Biochemist: What surface does the nanobody cover on our target, a CBS domain-containing protein from the TACK group?

The target sequence is MKVEDYMTTEVVIVDEEKSVADIAVIMGRERIGSVIVASGGKPKGIFTERDLLTTFLKEGKSLAVAVKEYASTPLIVAPAGISIYEAAYIMADKHIRRLPLVEEEELVGIITARDLVEAYAK

The starting nanobody is EVQLVESGGGVVQPGGSLRLSCVASRIIYTVLRYAWYRQTPGNQRDWLATIRYSKSAEYADSVKGRFTVSRDNAKNTVYLQMNSLRPEDTALYYCRDERKGYWGQGTLVTVSS

This is the structural model for those sequences.
Amino acid sequence: MKVEDYMTTEVVIVDEEKSVADIAVIMGRERIGSVIVASGGKPKGIFTERDLLTTFLKEGKSLAVAVKEYASTPLIVAPAGISIYEAAYIMADKHIRRLPLVEEEELVGIITARDLVEAYAK
Amino acid sequence: EVQLVESGGGVVQPGGSLRLSCVASRIIYTVLRYAWYRQTPGNQRDWLATIRYSKSAEYADSVKGRFTVSRDNAKNTVYLQMNSLRPEDTALYYCRDERKGYWGQGTLVTVSS
């Protein structure tokens, strides 16, 4: 089973200078849990709702800061042609719940731990 | 509902210029790869240019040097700058989301003296 059959292809990429406040609005309005952060058009990091809760709301930091200062970097990616078992290994080894996927250096989707659970339940 | 909406078409004289725009209306996700195509009656759609989120671009030989594709990632908009237009550039111009296969409705460009 290949990750490309289970991944979501509807990803949200934001520029690294976009404020955390604007991203929080996007996340709440669109009901999404993460965004990919790009520098110069290249995906460089990921920022999640957990990052928002644990770093900004719990610690009381201003949301008017650029996301580049707080996104998780470097972005761990994998080829879209790998199996779901390889994706699960990488996610477990790197302690991540979301794995962006690439083809020819282009981001093409994201597979999540939830996606893996749903694939196995079939 | 997702829509790609082209604009900027019109009538110009040979040697003139036009700038086409395509906006991804109501798309909440990033368009990773835009392309421009054109079509004349009775023919297949011809590929003209592709642009990636990184702004890396590729062009068909027939338009290289005259057409320039660009994108504004913040506005989720792609542009086609068309210079040195010729009567054979007369066509219906489409933008496309290349990864998802969505087409716009097209905008008509007419080049005539």
């Amino acid at each position: 089973m290949k990750v490309e059959d289970y991944m979501t292809t509807e990803v949200v990429i934001v520029d690294e200078e976009k404020s955390v406040a604007d991203i929080a609005v996007i996340m709440g309005r669109e009901r999404i849990g993460s965004v990919i952060v790009a520098s110069g058009g290249k995906p460089k990091g990921i920022f999640t709702e957990r990052d928002l809760l644990t770093t900004f709301l719990k610690e009381g930091k201003s949301l008017a800061v650029a996301v580049k200062e707080y996104a998780s970097t470097p972005l761990i990616v994998a080829p879209a042609g790998i199996s779901i078992y390889e994706a699960a290994y990488i996610m477990a080894d790197k302690h991540i719940r979301r794995l962006p996927l690439v083809e020819e250096e282009e981001l093409v989707g994201i597979i999540t731990a939830r996606d893996l659970v749903e694939a196995y339940a079939k | 509902e997702v829509q790609l909406v082209e604009s900027g078409g019109g009538v110009v004289q040979p040697g003139g210029s036009l700038r086409l725009s395509c906006v991804a209306s109501r798309i909440i996700y990033t368009v990773l790869r835009y392309a421009w195509y054109r079509q004349t009656p009775g023919n297949q759609r011809d590929w003209l240019a592709t642009i990636r989120y990184s702004k890396s671009a590729e062009y068909a030989d027939s338009v290289k040097g005259r057409f320039t594709v660009s994108r504004d990632n913040a506005k989720n908009t792609v542009y086609l700058q068309m210079n040195s237009l010729r009567p054979e550039d007369t066509a219906l111009y489409y933008c496309r989301d290349e990864r998802k296969g969505y087409w716009g409705q097209g905008t008509l460009v007419t080049v005539s003296s």

Structural biologist: It covers a patch made mostly of strands and loops, with both hydrophobic and acidic side chains. The structures, and every verdict on binding, are computed rather than measured. Numbering runs sequentially along each chain, without an antibody scheme.

Biochemist: The first step puts I28T, Y53F and K100R into the nanobody's CDR1, CDR2 and CDR3, respectively. What do the original residues touch?

Structural biologist: That is unknown, because the starting nanobody cannot be placed reliably on the target. Predicted binding is reduced, and the placement stays uncertain, so contacts offer no explanation. The start remains the parent sequence, the one we build on and compare against.

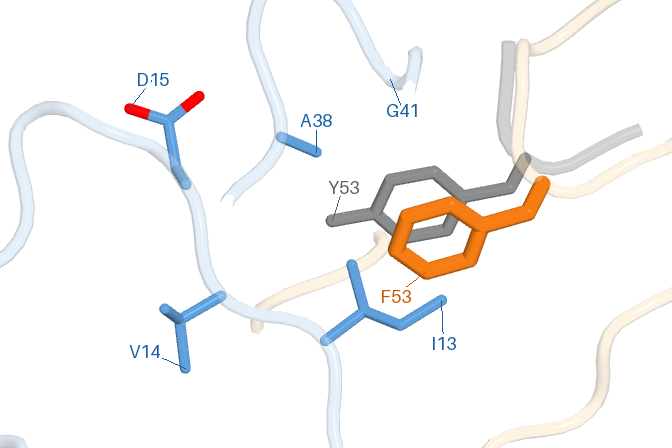
Y53F near target I13, A38 and G41, with the old side chain gray, the new one orange and target residues blue. In every panel, a dashed line is a polar contact in that particular model; the text goes by what most predictions agree on, which may be fewer bonds.

Biochemist: What about Y53F together with S56K in CDR2 and K100N?

Structural biologist: Predicted binding is improved, and all three enter the parent sequence. A defined complex emerges: F53 rests against target I13 and G41, N100 hydrogen-bonds to target T9, and K56 has no consistent partner. A hydrophobic ring and a short polar side chain plausibly suit those spots, but no single mutation can take the credit.

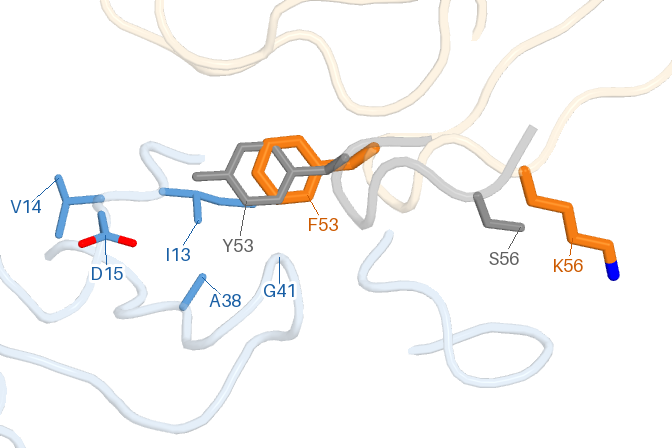
Y53F and S56K, with target I13, A38 and G41.

Biochemist: Next is L32M, in CDR1.

Structural biologist: L32 lies against target I13 and V108. Methionine reduces predicted binding and leaves the placement uncertain. Branched leucine probably fits this hydrophobic patch better than a more flexible chain.

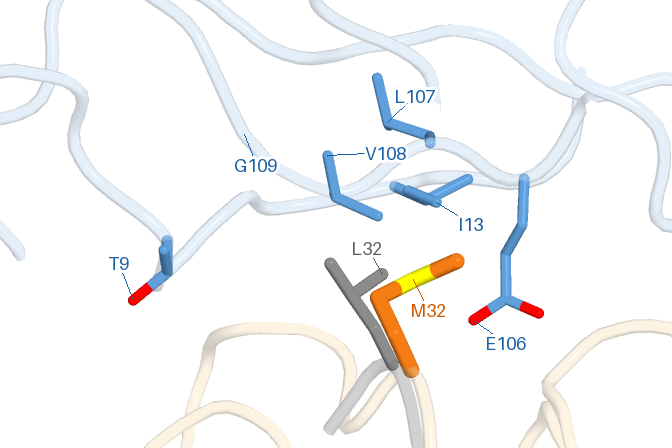
L32M beside target I13, L107 and V108.

Biochemist: And its neighbour, with R33Y?

Structural biologist: R33 forms a salt bridge with target E106. Predicted binding is essentially unchanged, so arginine stays. The tyrosine finds no lasting partner and binder R52 also loses its bridge to E106, but binder S54 gains a hydrogen bond there and binder R99 meets target T9. These exchanges may cancel out.

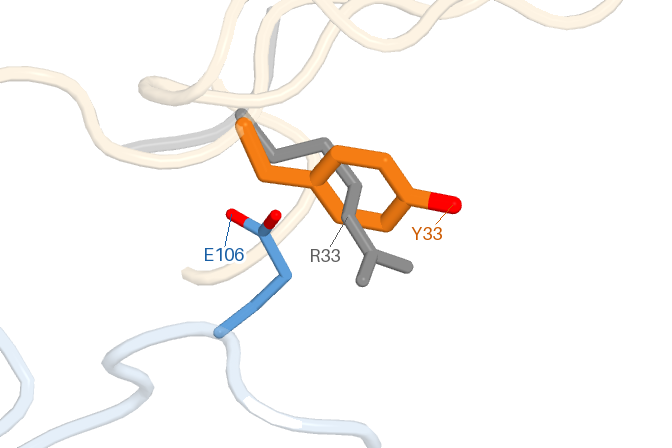
R33Y with target E106.

Biochemist: How does T30V in CDR1 fare alongside R99Y and N100S in CDR3?

Structural biologist: T30 pairs backbone to backbone with target V11, and both touches target I13 and hydrogen-bonds to its backbone. R99 forms a salt bridge with target E103 and leans on V108, while N100 holds target T9. Predicted binding is greatly reduced, with no dependable complex. Valine lacks threonine's hydroxyl, which may matter, but the three effects cannot be separated.

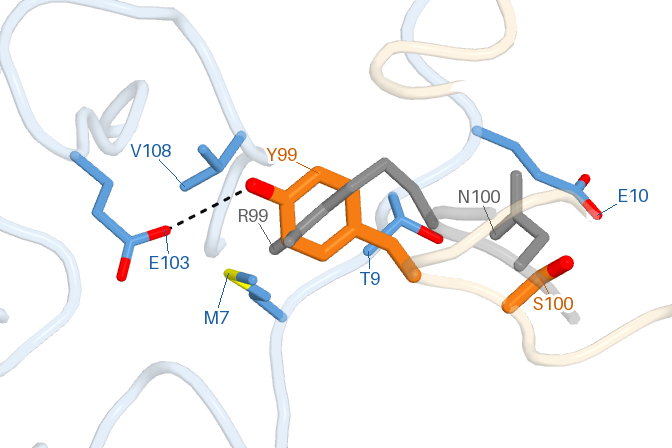
R99Y and N100S near target T9, E103 and V108.

Biochemist: Suppose the combination is T30L, N100Y and Y102F.

Structural biologist: T30 and N100 make the contacts just described, and Y102 in CDR3 hydrogen-bonds to target E10. This step sharply reduces predicted binding, and no clear arrangement survives. Lost hydrogen bonds and added bulk could both contribute.

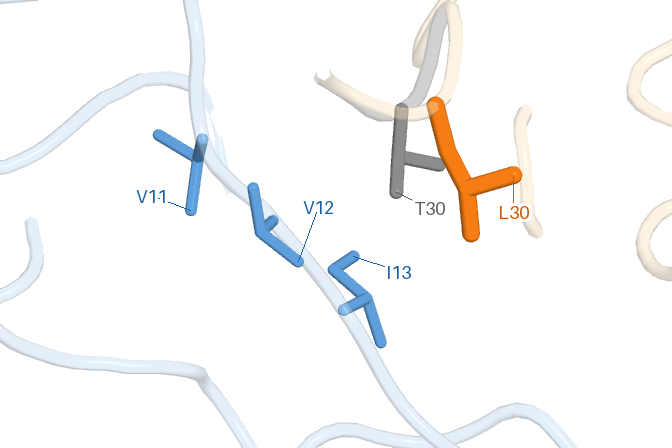
T30L overlaid on the parent's pose, beside target V11, V12 and I13.

Biochemist: What does T30F do alone?

Structural biologist: It replaces that threonine lying along target V11 and I13. Modelled binding is much reduced, and the nanobody has no trustworthy position. Valine, leucine and phenylalanine all lack the hydroxyl, so a small polar residue may suit this close approach of backbones, although only this step isolates the position.

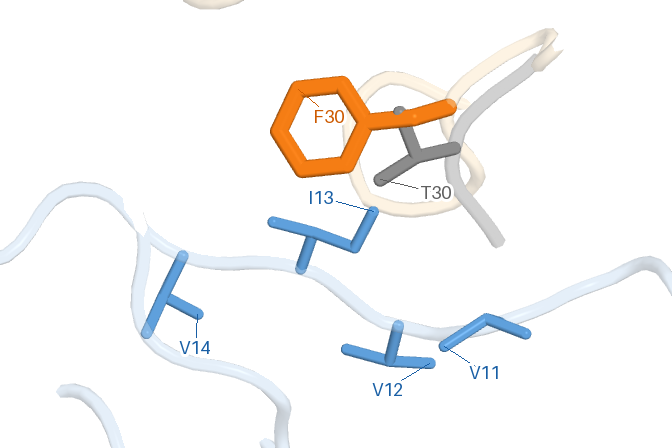
T30F beside target V11, V12 and I13.

Biochemist: Then Y29R, also in CDR1?

Structural biologist: Y29 sits against target E10 and V11. With arginine, predicted binding is reduced and the complex becomes ill-defined. The ring's packing seems more useful than a positive charge, even beside a glutamate.

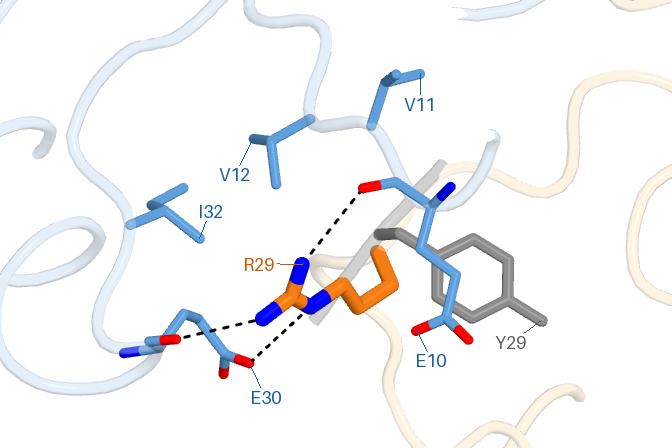
Y29R near target E10, V11 and E30.

Biochemist: Take V31I and Y34W in CDR1, plus A57T in CDR2.

Structural biologist: None of the original residues consistently touches the target. Predicted binding stays about the same, and the replacements make no regular contact either. The parent sequence is kept.

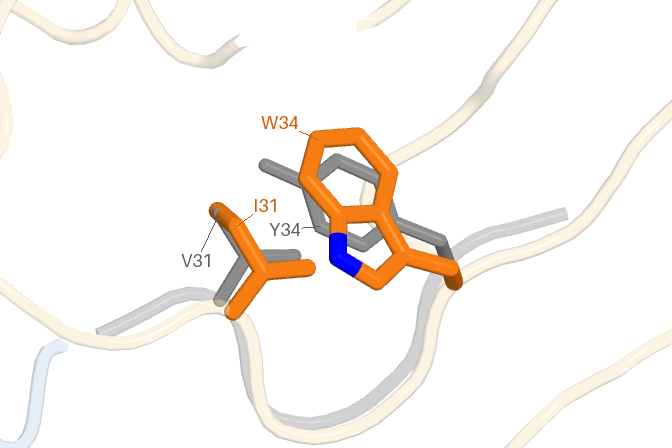
V31I and Y34W, with no target residue close enough to draw.

Biochemist: What happens with R99P?

Structural biologist: R99 has its salt bridge to target E103 and its contact with V108. Proline improves predicted binding and joins the parent sequence. It nestles against target T9, while target E106 trades its salt bridges with binder R33 and R52 for a hydrogen bond from binder S54. Proline may stiffen CDR3 in a suitable shape, outweighing the lost charge pairs.

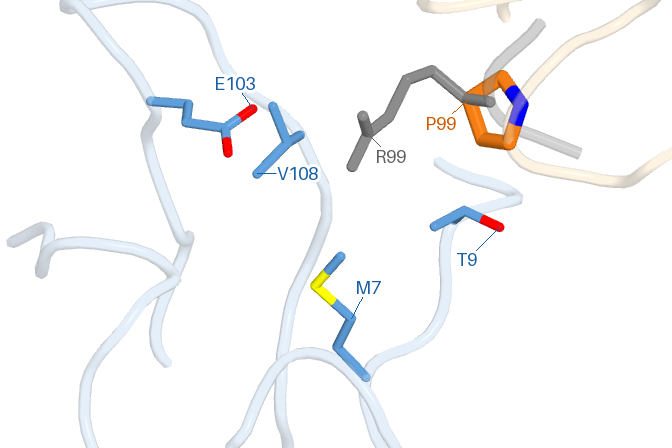
R99P near target T9, E103 and V108.

Biochemist: And reversing a charge with K56D?

Structural biologist: K56 only grazes target E104 and E106. Predicted binding is strongly reduced, without a credible placement. Aspartate is probably repelled by those glutamates, since charges interact even without close packing.

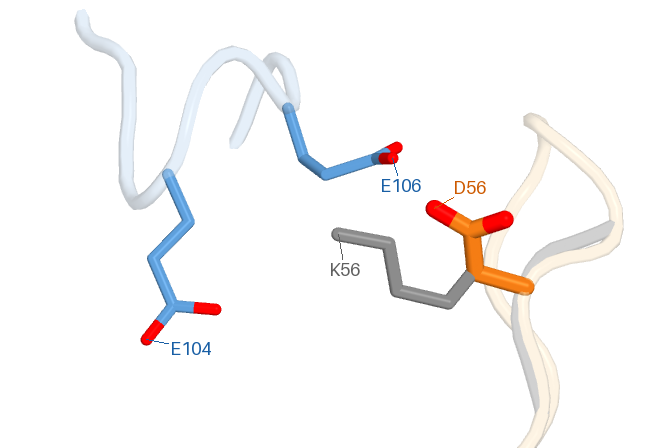
K56D overlaid on the parent's pose, with target E104 and E106.

Biochemist: F53Y restores the starting residue. What follows?

Structural biologist: F53 covers target I13 and G41. Computed binding is about level, so phenylalanine is retained. Tyrosine keeps the same contacts, though binder Y102 loses its hydrogen bond to target E10. The shared ring appears to be what counts.

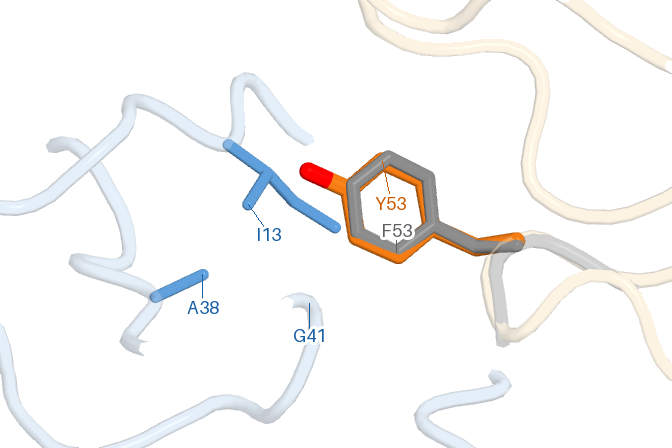
F53Y beside target I13, A38 and G41.

Biochemist: How about S54K, next door in CDR2?

Structural biologist: S54 hydrogen-bonds to target E106. The result is a large reduction in predicted binding, and the complex is no longer well defined. Despite its complementary charge, lysine may be too long for the space serine occupies.

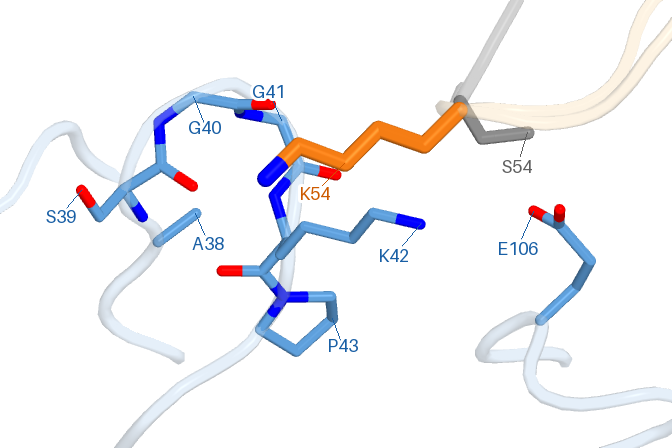
S54K overlaid on the parent's pose, near target K42, P43 and E106.

Biochemist: What of K55G in the same loop?

Structural biologist: K55 has no regular partner on the target. Predicted binding is improved, and glycine is carried forward. It makes no lasting contact itself, but binder F53 now also reaches target A38. Glycine's backbone freedom may let the loop settle closer.

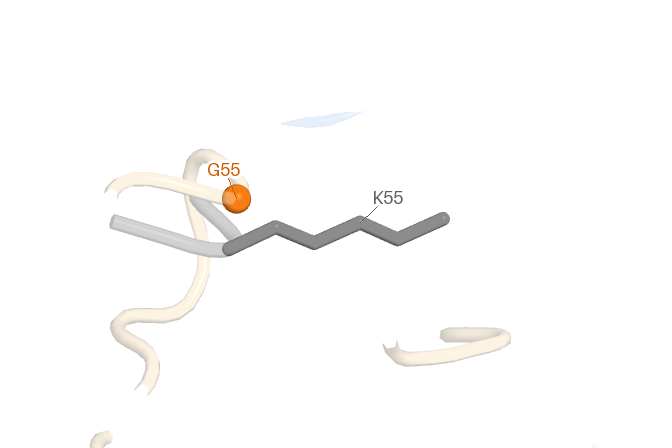
K55G, with no target residue within drawing range.

Biochemist: Back in CDR1, what does Y29K do?

Structural biologist: The tyrosine still lies on target E10 and V11. Lysine reduces predicted binding. It forms salt bridges with target E10 and E30, but the V11 contact disappears, and binder F53 loses target A38. As with arginine, charge apparently cannot replace the ring's packing.

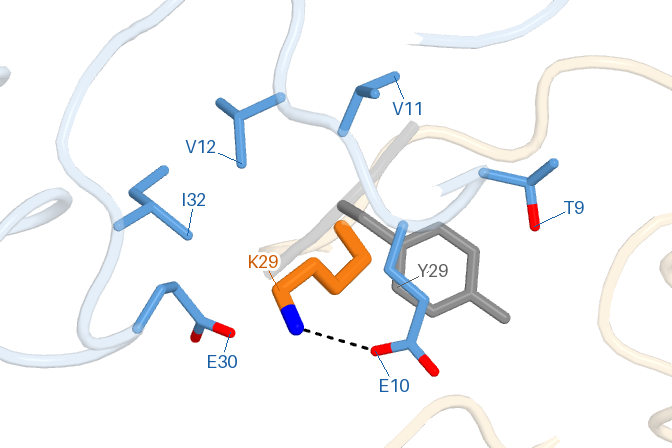
Y29K near target E10, V11 and E30.

Biochemist: And Y34W by itself?

Structural biologist: Y34 makes no persistent target contact. Tryptophan improves predicted binding and enters the parent sequence. It has no steady partner either, but binder I28 gains target I32, F53 gains target P43, and S54 adds a backbone hydrogen bond to target E106. Meanwhile, binder T30 loses its hydrogen bond to target I13, and K56 a salt bridge to target E104. Tryptophan may reposition the loops indirectly. Its earlier neutral showing came with two other mutations and a different parent, so context probably matters.

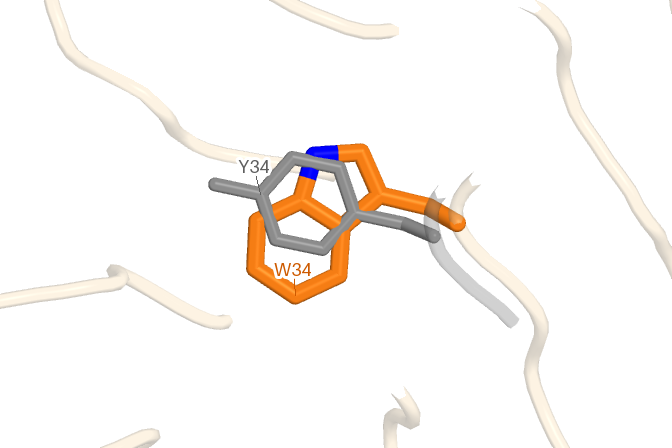
Y34W, with no target residue near enough to show.

Biochemist: Which design comes out best overall?

Structural biologist: The one carrying Y34W, Y53F, K55G, S56K, R99P and K100N. Its predicted binding is greatly improved over the start, and its interface is modelled with confidence.

Its sequence is EVQLVESGGGVVQPGGSLRLSCVASRIIYTVLRWAWYRQTPGNQRDWLATIRFSGKAEYADSVKGRFTVSRDNAKNTVYLQMNSLRPEDTALYYCRDEPNGYWGQGTLVTVSS

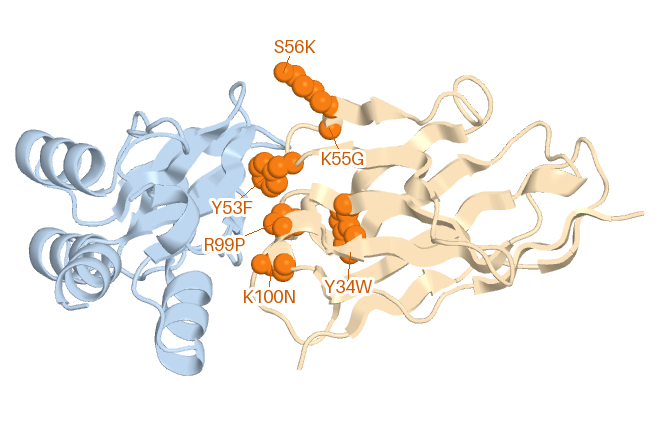
The whole final complex, with the target pale blue, the binder pale orange and side chains that differ from the start as orange spheres.

Biochemist: So what does this target want from a binder?

Structural biologist: The predictions favor close packing supported by short polar side chains. In CDR1, that means I28 against target V12, E30 and I32, an aromatic ring at 29 over target E10 and V11, threonine at 30 pairing with the target backbone, and leucine at 32 against target T9, L107 and V108.

In CDR2, they favor an aromatic ring at 53 on target I13, A38, G41 and P43, with R52 and a small hydrogen-bonding S54 meeting target E106. In CDR3, P99 and N100 hold target T9. Glycine at 55 and tryptophan at 34 seem to help indirectly.

They argue against bulk at binder positions 30 and 54, methionine at 32, a negative charge at 56, and trading the ring at 29 for a positive charge, even one that makes salt bridges.